# Antibody Fv design against an FHA domain protein

The target is an FHA domain protein from Streptosporangiales.

Target sequence: MNEVGRGGARWRAIVGADPAYYQYMVDQGMLDPERIVFPVGLRRRGVPLEGERVRVGRGNRARGLVPEIDLGGTGGDPAVSQIHAVLLARPGGTWVLIDPGSTNGTTINGTADPIGRDVAVPLNDGDRIYLGAWTVIILQKGWSR

Starting Fv, with VH and VL each numbered sequentially: VH: QVQLVQSGAEVKKPGSSVKVSCKASGYNVDFYGIHWVRQAPGQGLEWMGWILIGYGYKQYNEKFKGRVTITADKSTSTAYMELSSLRSEDTAVYYCARNNRALDYWGQGTTVTVSS VL: DIQMTQSPSSLSASVGDRVTITCKASQNINKYLAWYQQKPGKAPKSLISSATRLQSGVPSRFSGSGSGTDFTLTISSLQPEDFATYFCQQDSSRSRTFGQGTKVEIK

In silico complex, binder last:
């Protein structure tokens, strides 16, 4: 794949529910499946990564906080913090991930240890971010309009 | 070789403000946040907020909201903490520290004394 | 805010003693806990991150354990340079909170 030769290449986030991650959380005793039910039928959605900052979380509509990747509301992930993660743009058009203090932590690519708080973690094409009870965000590079 | 070097001690009157600097070196400031922590004489540690110098992304302790301003100058790899409307209870040593899962490198501290 | 309560507030010990300091969080903080050592007139020094991870250059006589709400710092054989004040800190929320400190004094 020749990423240098494609003008206007952009990143996007594919947001969805991951049943394997949900089952792992149940198996580890991290959530009660009677209280937090996996959202069968939830479709994946693409969110273009634009601007300098993309917030990920449940938000707080009463206080006017609506994240660019909104995981709140009906059908939202109840184990996701109001601002759970932030994606920050780098000058070269790549992105870094920050967990600014989520309740339940953030993991990437199936590792057991959460990422460090307030540490910028560079993201690559195809990286998978896990948060909440079942949410996965998959990074995709090379998307053009 | 990570170093955080802070500005010198200050004596201030109540109602004024103070701005403390923290110059970072020996690492890439794009990846690790700088936290501000203070310690009043004989007391424990109190977190004030943090900034990611390379991006300007920041958060504050709500206790200080409206009185604290945290800023950065990426070209000099320097973070600043300004505390306004000073009171005698703001007398403390103010530290900056780099975060990497813990506050792993600390500045030398800046003593701020608030007295009439 | 998450309250962090250390026990004891102070203790007296002799060189060679096994010392245990506990830190209790008011709610589940998973493993987002760090331990620091501070000597008079000096900045704190990081000892342990993520509840159990020993920081570079820290002697192996220091260890951390726990998760959830109950955490322990252990010094297996106290040395003269270990007389200091120890703090825990939670990093589980957007607000960070320190314990009140535990002063370890020479007996």
């Amino acid at each position: 794949m020749n990423e240098v030769g494609r003008g206007g290449a952009r990143w996007r986030a594919i947001v969805g529910a991951d049943p394997a991650y949900y089952q792992y959380m149940v198996d580890q005793g991290m959530l009660d499946p009677e209280r937090i039910v996996f959202p069968v039928g939830l479709r994946r959605r693409g969110v273009p990564l634009e601007g300098e900052r993309v917030r990920v979380g449940r938000g707080n509509r009463a206080r006017g906080l609506v994240p660019e990747i909104d995981l709140g509301g009906t059908g939202g992930d109840p184990a996701v913090s109001q601002i759970h993660a932030v994606l920050l743009a780098r000058p070269g058009g790549t992105w870094v991930l920050i967990d600014p203090g989520s309740t339940n932590g953030t993991t990437i690519n199936g590792t057991a240890d959460p990422i460090g708080r307030d540490v910028a973690v560079p993201l690559n094409d195809g990286d998978r971010i896990y948060l909440g009870a079942w949410t996965v965000i998959i990074l995709q590079k090379g998307w053009s309009r | 070789q990570v170093q955080l070097v802070q500005s010198g001690a200050e004596v201030k009157k109540p109602g004024s403000s103070v701005k403390v600097s923290c110059k970072a070196s020996g690492y890439n400031v794009d990846f690790y946040g700088i936290h501000w922590v203070r310690q009043a004489p004989g007391q424990g540690l109190e977190w004030m907020g943090w900034i990611l110098i390379g991006y300007g992304y920041k958060q504050y302790n709500e206790k200080f909201k409206g009185r604290v301003t945290i800023t950065a100058d990426k070209s000099t790899s320097t973070a600043y903490m300004e505390l306004s409307s000073l009171r005698s209870e703001d007398t403390a040593v103010y530290y900056c520290a780099r975060n990497n899962r813990a506050l792993d490198y600390w500045g030398q501290g800046t003593t701020v004394t608030v007295s009439s | 805010d998450i309250q962090m309560t250390q026990s004891p507030s102070s203790l007296s010990a002799s060189v060679g003693d096994r010392v245990t300091i506990t830190c209790k969080a008011s709610q589940n903080i998973n493993k987002y806990l760090a331990w620091y050592q501070q000597k008079p007139g000096k900045a704190p020094k990081s000892l342990i991150s993520s509840a159990t991870r020993l920081q570079s250059g820290v002697p192996s006589r220091f260890s951390g354990s726990g998760s959830g709400t109950d955490f322990t710092l252990t010094i297996s054989s106290l040395q003269p340079e270990d007389f200091a004040t120890y703090f825990c800190q939670q990093d589980s929320s957007r607000s960070r909170t320190f314990g009140q400190g535990t002063k370890v004094e020479i007996k």

All structures and binding outcomes here are computational predictions, not measurements.

## Step 1. VH His35Gln, VL Ser93Thr

VH His35 in CDR-H1 hydrogen-bonds to target Asp118, while VL Ser93 in CDR-L3 grazes target Gly101 and Arg117. Replacing them with glutamine and threonine is predicted to weaken binding, so the starting design remains the incumbent, the best so far. Gln35 only brushes Asp118, and Thr93 only Gly101. The lost hydrogen bond is a likely cause, although neither substitution is tested alone.

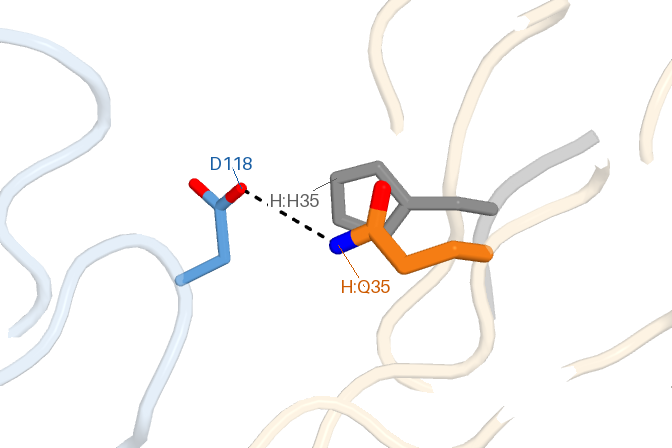
VH His35Gln beside target Asp118, with the old side chain gray, the new one orange and the target blue. These views use one predicted model apiece and draw its polar contacts as dashes; the text counts only contacts that most of the models share.

## Step 2. VH Asp30Gly, VH Tyr57Phe, VL Ser93Phe

VH Asp30 in CDR-H1 forms a salt bridge with target Arg90, and VH Tyr57 in CDR-H2 rests on target strand residues Arg53, Val86 and Leu88. VL Ser93 makes only glancing contact. Together, the substitutions are predicted to weaken binding greatly and are discarded. No reliable complex emerges, so a more flexible CDR-H1, the missing tyrosine hydroxyl and added bulk in CDR-L3 all remain possible causes.

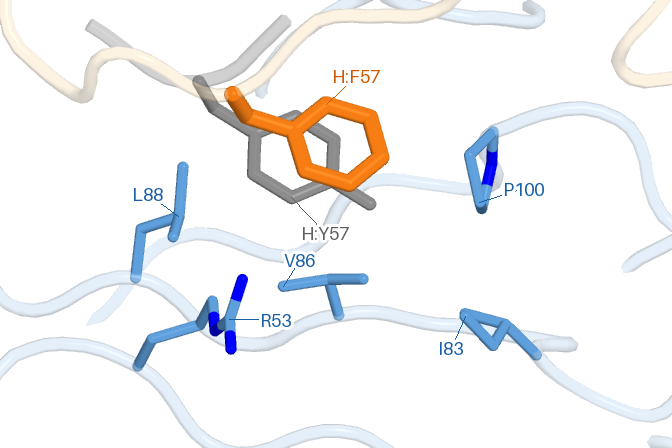
VH Tyr57Phe, overlaid on the earlier pose, with target Arg53, Ile83, Val86, Leu88 and Pro100.

## Step 3. VH Gly33Asp, VL Ser93Tyr

VH Gly33 in CDR-H1 lightly touches target Asp118, as VL Ser93 does target Gly101 and Arg117. Predicted binding weakens sharply, and the incumbent stands. The variant cannot be placed with confidence. Aspartate may repel Asp118, or either larger side chain may lack room.

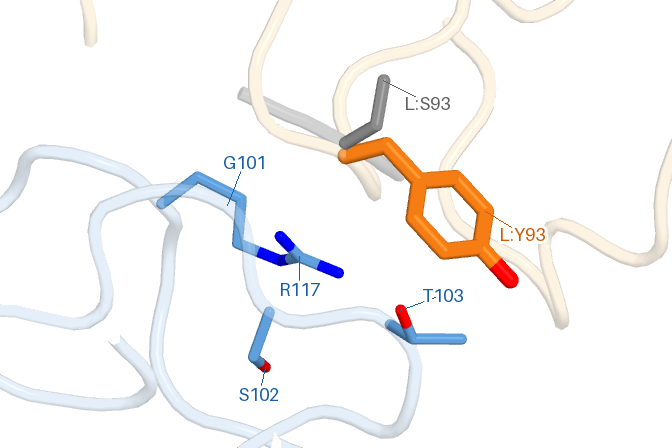
VL Ser93Tyr, overlaid on the earlier pose, with target Gly101, Ser102, Thr103 and Arg117.

## Step 4. VH Leu52Ile

VH Leu52 in CDR-H2 packs against target Ile98. Its isomer isoleucine is predicted to weaken binding, and leucine stays. Ile52 meets the same target residue, so the contacts do not explain the loss. Branching nearer the backbone may fit less well in this background.

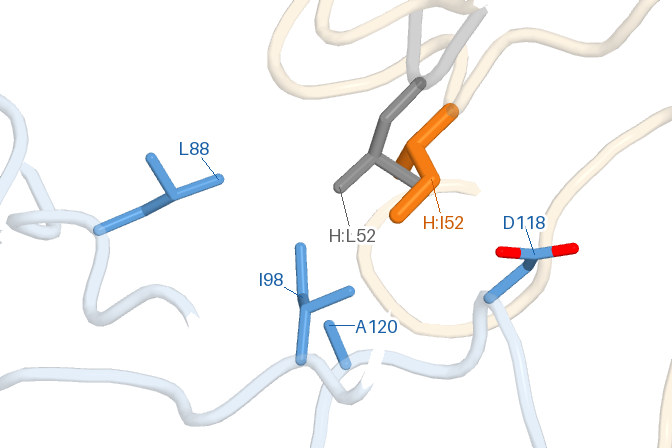
VH Leu52Ile with target Leu88, Ile98, Asp118 and Ala120.

## Step 5. VH Phe31Glu, VH Leu52Ile, VH Asn99Ala

VH Phe31 in CDR-H1 lies against target Ala120 and Pro122 and shares a backbone hydrogen bond with Ala120. VH Leu52 contacts target Ile98, and VH Asn99 in CDR-H3 hydrogen-bonds to the backbone of target Arg117. This combination is predicted to strengthen binding and becomes the incumbent.

Glu31 keeps the backbone bond without the ring's packing, Ile52 still meets Ile98, and Ala99 merely skims target Arg117 and Val119. VL Tyr32 gains packing on target Thr103 and Asn104 and a hydrogen bond to the Gly105 backbone. The salt bridge from VH Asp30 to target Arg90 disappears, as does the close approach of like charges between VL Asp91 and target Asp118. The Fv may have settled differently against these loops. Since Ile52 alone is unfavorable, the gain probably depends on one or both of the accompanying substitutions.

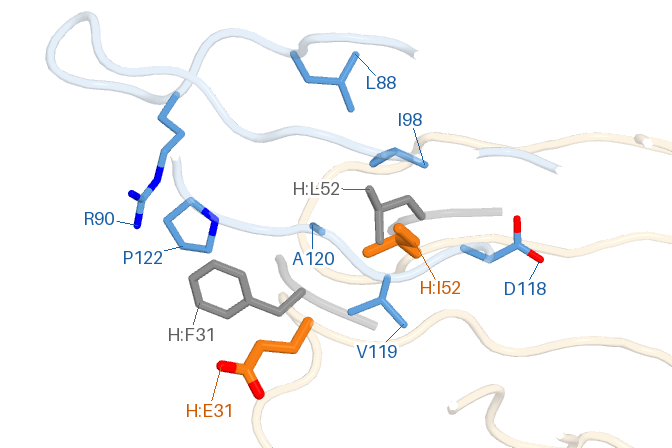
VH Phe31Glu and Leu52Ile with target Leu88, Arg90, Ile98, Asp118, Val119, Ala120 and Pro122.

## Step 6. VH Asp30Gly, VH Tyr55Ser, VL Arg96Gln

VH Asp30 now just grazes target Ala120, whereas VH Tyr55 in CDR-H2 covers target Leu88, Arg90, Val96 and Ala120. VL Arg96 in CDR-L3 forms a salt bridge with target Asp118 and a hydrogen bond to the Pro100 backbone. The set is predicted to weaken binding severely and is dropped. No dependable pose remains, plausibly because an aromatic cover and a complementary charge are removed together.

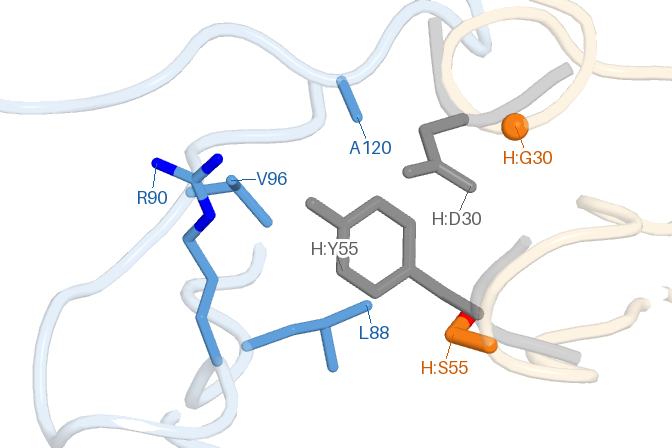
VH Tyr55Ser and Asp30Gly, overlaid on the earlier pose, with target Leu88, Arg90, Val96 and Ala120.

## Step 7. VH Tyr57Arg

VH Tyr57 lies across target Arg53, Val86 and Leu88. Arginine here is predicted to weaken binding markedly, so tyrosine is retained. The new contacts are uncertain, but a flexible cation is probably a poor substitute for a ring over hydrophobic residues, especially beside another arginine.

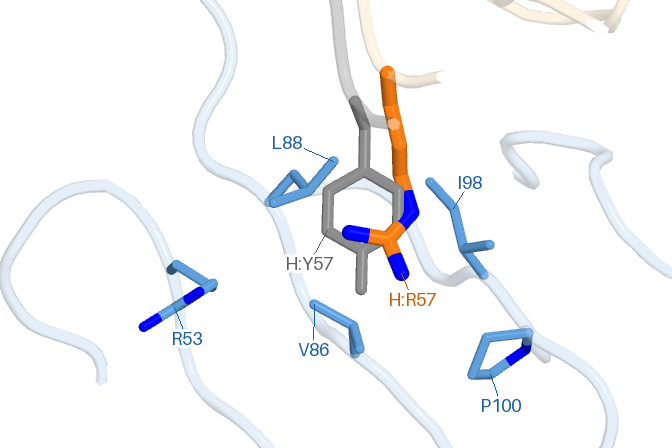
VH Tyr57Arg with target Arg53, Val86, Leu88, Ile98 and Pro100.

## Step 8. VH Glu31Trp, VH Gln59Tyr

VH Glu31 bonds backbone to backbone with target Ala120, and VH Gln59 in CDR-H2 brushes target Pro100. With both aromatics installed, predicted binding is much weaker, and the incumbent is unchanged. No convincing complex forms in the model. Either ring might crowd the interface, though the earlier fit of phenylalanine shows that VH position 31 can hold an aromatic.

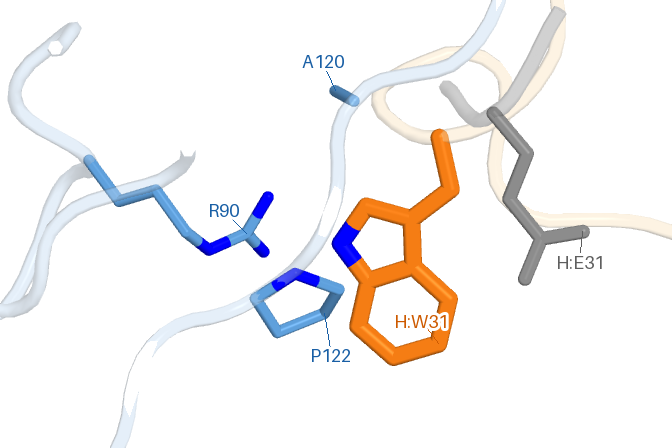
VH Glu31Trp with target Arg90, Ala120 and Pro122.

## Step 9. VH Ile52Asp

VH Ile52 packs on target Ile98. Aspartate is predicted to weaken binding drastically and is rejected. The binding mode becomes uncertain, probably because a carboxylate is costly to bury against a hydrophobic residue and near target Asp118.

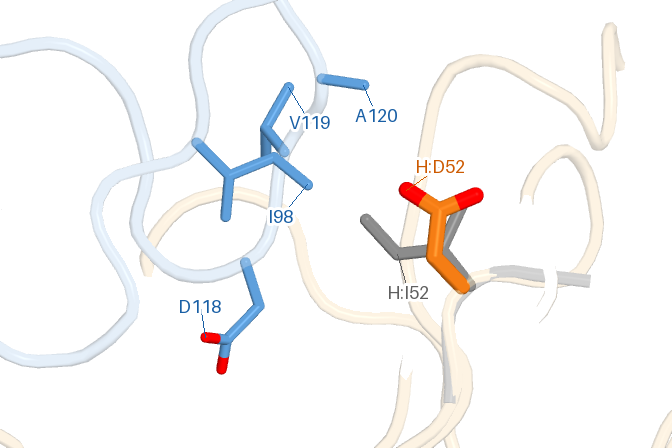
VH Ile52Asp, overlaid on the earlier pose, with target Ile98, Asp118, Val119 and Ala120.

## Step 10. VH Tyr55Gly

VH Tyr55 spans target Leu88, Arg90, Val96 and Ala120. Removing its side chain is predicted to weaken binding greatly, and the incumbent holds. The variant has no reliable pose. This single substitution suggests that the ring is an anchor on the target's strands, although glycine may also loosen CDR-H2.

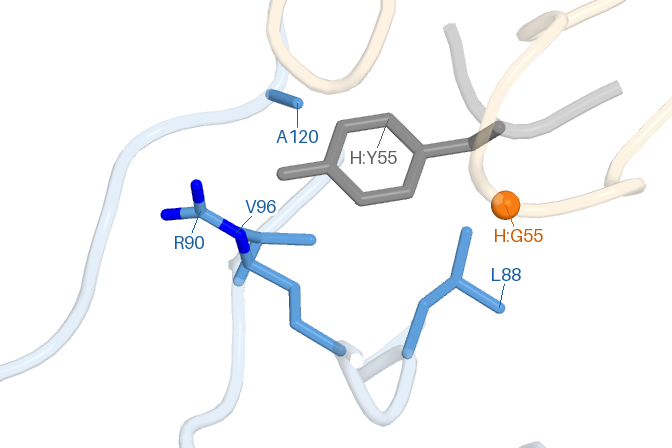
VH Tyr55Gly with target Leu88, Arg90, Val96 and Ala120.

## Step 11. VH Ile53Leu, VH Arg101Asn

VH Ile53 in CDR-H2 has no persistent target contact. VH Arg101 in CDR-H3 hydrogen-bonds to the backbone of target Pro114 and leans on Gly116. The pair is predicted to strengthen binding and is carried forward. Leu53 also stays clear of the target, Asn101 only skims target Ile115, Gly116 and Arg117, and VL Tyr32 loses its bond to target Gly105. These contacts do not account for the gain. Removing a positive charge near Arg117 might help, as might a change in CDR-H2 shape.

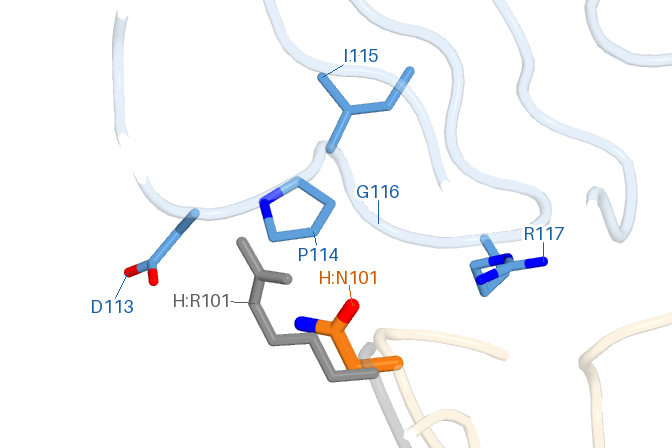
VH Arg101Asn with target Asp113, Pro114, Ile115, Gly116 and Arg117.

## Step 12. VH Asp30Asn

VH Asp30 makes only marginal contact with target Ala120. Its neutral amide counterpart is predicted to strengthen binding, giving a new incumbent. Asn30 has no steady target contact, so the benefit is probably indirect, perhaps from removing a negative charge next to VH Glu31.

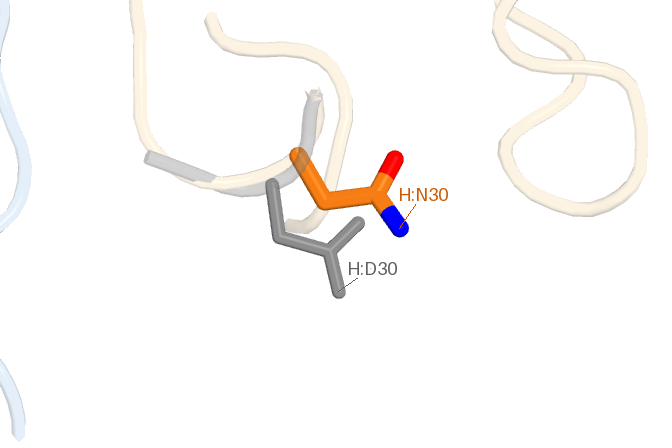
VH Asp30Asn, with no target residue near enough to be drawn.

## Step 13. VL Asp91Asn

VL Asp91 in CDR-L3 hydrogen-bonds through its backbone to target Arg117. Here the amide is predicted to weaken binding, and aspartate is kept. Asn91 preserves that bond, VH Asn100 gains packing on target Val119, and VH Asn101 bonds to the Arg117 backbone. However, VL Ser92 loses a hydrogen bond to target Thr103. That loss, or reduced attraction to Arg117, may outweigh the additions.

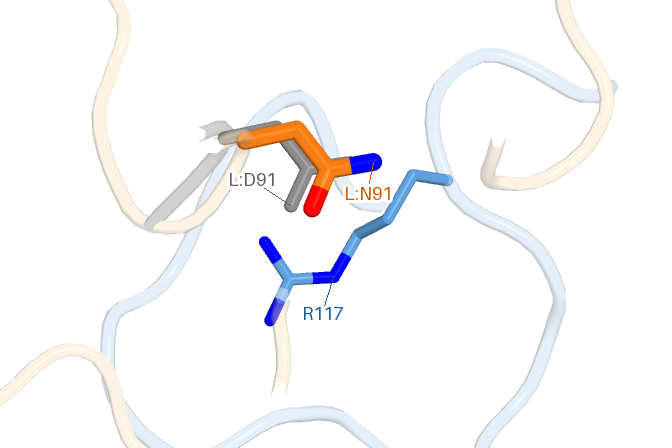
VL Asp91Asn beside target Arg117.

## Step 14. VH Glu31Asp, VH Tyr55Asn, VL Ser92Arg

VH Glu31 now forms a salt bridge with target Arg90, besides packing on and bonding to Ala120. VH Tyr55 covers target Leu88, Arg90 and Val96 and hydrogen-bonds to Arg90. VL Ser92 in CDR-L3 bonds through its backbone to target Thr103. Predicted binding weakens steeply, and none of the substitutions is adopted. The complex is no longer well defined. Losing the ring could suffice, given step 10, but a shorter acid or a bulky arginine may contribute.

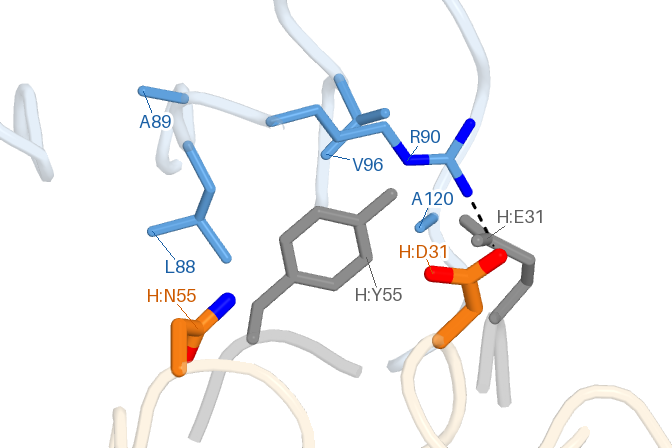
VH Tyr55Asn and Glu31Asp with target Leu88, Ala89, Arg90, Val96 and Ala120.

## Step 15. VH Val29Ser, VH Tyr32His

In CDR-H1, VH Val29 makes no lasting target contact, and VH Tyr32 packs on target Val119. These substitutions are predicted to strengthen binding, and both enter the incumbent. Ser29 remains off the interface and His32 still meets Val119, leaving the gain unexplained by these contacts. The smaller residues may let the loop seat more comfortably.

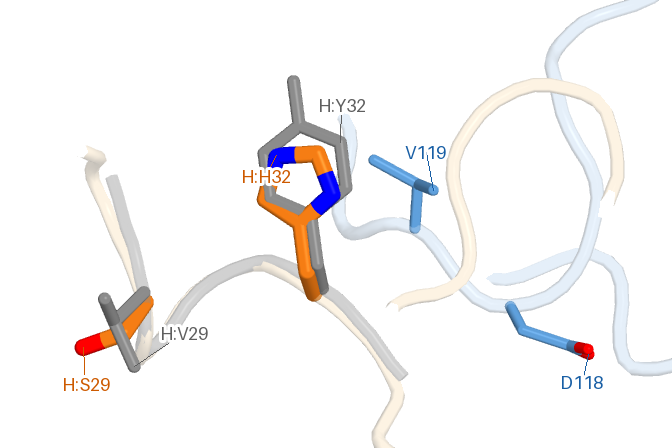
VH Tyr32His and Val29Ser with target Asp118 and Val119.

## Step 16. VH Asn101Asp, VL Arg94Lys

VH Asn101 grazes target Gly116, while VL Arg94 in CDR-L3 hydrogen-bonds to target Gln82 and packs on Ile83. Predicted binding is essentially unchanged, so the incumbent stays. Neither Asp101 nor Lys94 holds a steady target contact. The arginine's interactions may contribute little, or the two effects may cancel.

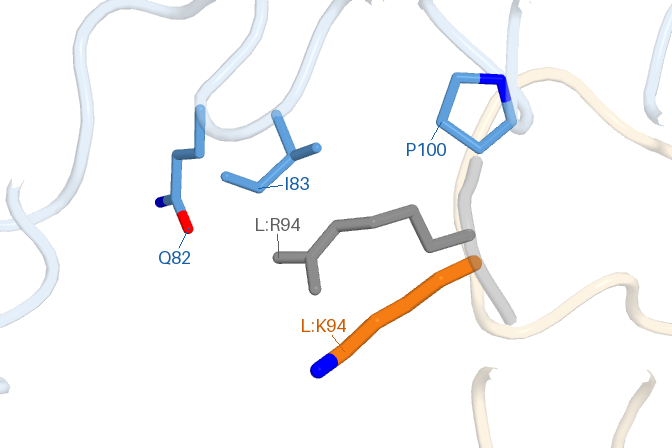
VL Arg94Lys with target Gln82, Ile83 and Pro100.

## Step 17. VH His35Tyr, VH Trp50Thr

VH His35 hydrogen-bonds to target Asp118, and VH Trp50 in CDR-H2 packs against target Pro100 and Asp118. This pair is predicted to weaken binding substantially and is set aside.

Tyr35 bonds to and packs on Asp118, but Thr50 hardly reaches it and leaves Pro100. VH Gln59 gains hydrogen bonds to Asp118 and the Pro100 backbone. VH Ile52 shifts from target Val119 and Ala120 toward Asp118, and VH Tyr57 loses target Arg53. The new polar contacts apparently cannot make up for the disturbed packing, which either substitution could cause.

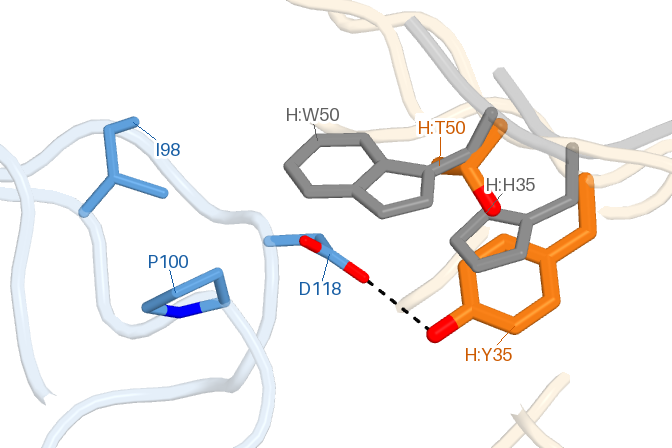
VH Trp50Thr and His35Tyr with target Ile98, Pro100 and Asp118.

## Final design

The best design is the incumbent from step 15, which has a confidently modelled interface and is predicted to bind far more strongly than the start. It carries VH Val29Ser, Asp30Asn, Phe31Glu, Tyr32His, Leu52Ile, Ile53Leu, Asn99Ala and Arg101Asn, with VL unchanged.

Final sequence: VH: QVQLVQSGAEVKKPGSSVKVSCKASGYNSNEHGIHWVRQAPGQGLEWMGWIILGYGYKQYNEKFKGRVTITADKSTSTAYMELSSLRSEDTAVYYCARANNALDYWGQGTTVTVSS VL: DIQMTQSPSSLSASVGDRVTITCKASQNINKYLAWYQQKPGKAPKSLISSATRLQSGVPSRFSGSGSGTDFTLTISSLQPEDFATYFCQQDSSRSRTFGQGTKVEIK

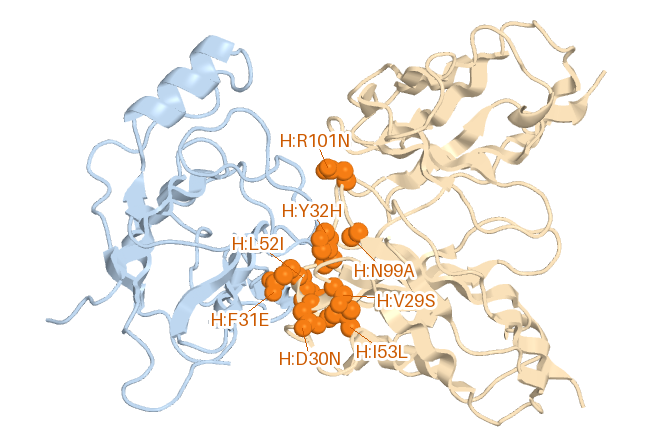
The final complex, with the target pale blue, the Fv pale orange and side chains that differ from the start as orange spheres.

## What the target wants from a binder

On the target's strands, the predictions favor tyrosine at VH 55 over Leu88, Arg90 and Val96, tyrosine at VH 57 over Arg53, Val86 and Leu88, and a branched aliphatic residue at VH 52 against Ile98. Single substitutions support these most directly, arguing against glycine at 55, arginine at 57 and aspartate at 52.

Target Asp118 appears best served by a hydrogen bond from VH His35, a salt bridge from VL Arg96, packing from VH Trp50 and a backbone bond from VH Gly33, although these positions are varied only in combinations. Beside it, VH His32 rests on target Val119 and VH Glu31 bonds to the Ala120 backbone.

Along the neighboring target loops, VL Tyr32 packs on Thr103, Gly105 and Arg117, while the backbones of VL Asp91, Ser92 and Ser93 bond to target Arg117, Thr103 and Gly101, respectively. The predictions favor keeping the acid at VL 91 and, more tentatively, avoiding bulk at VL 92 and 93. At the rim, they favor asparagine over aspartate at VH 30 and tolerate short side chains at VH 99 and 101, provided the central packing stays intact.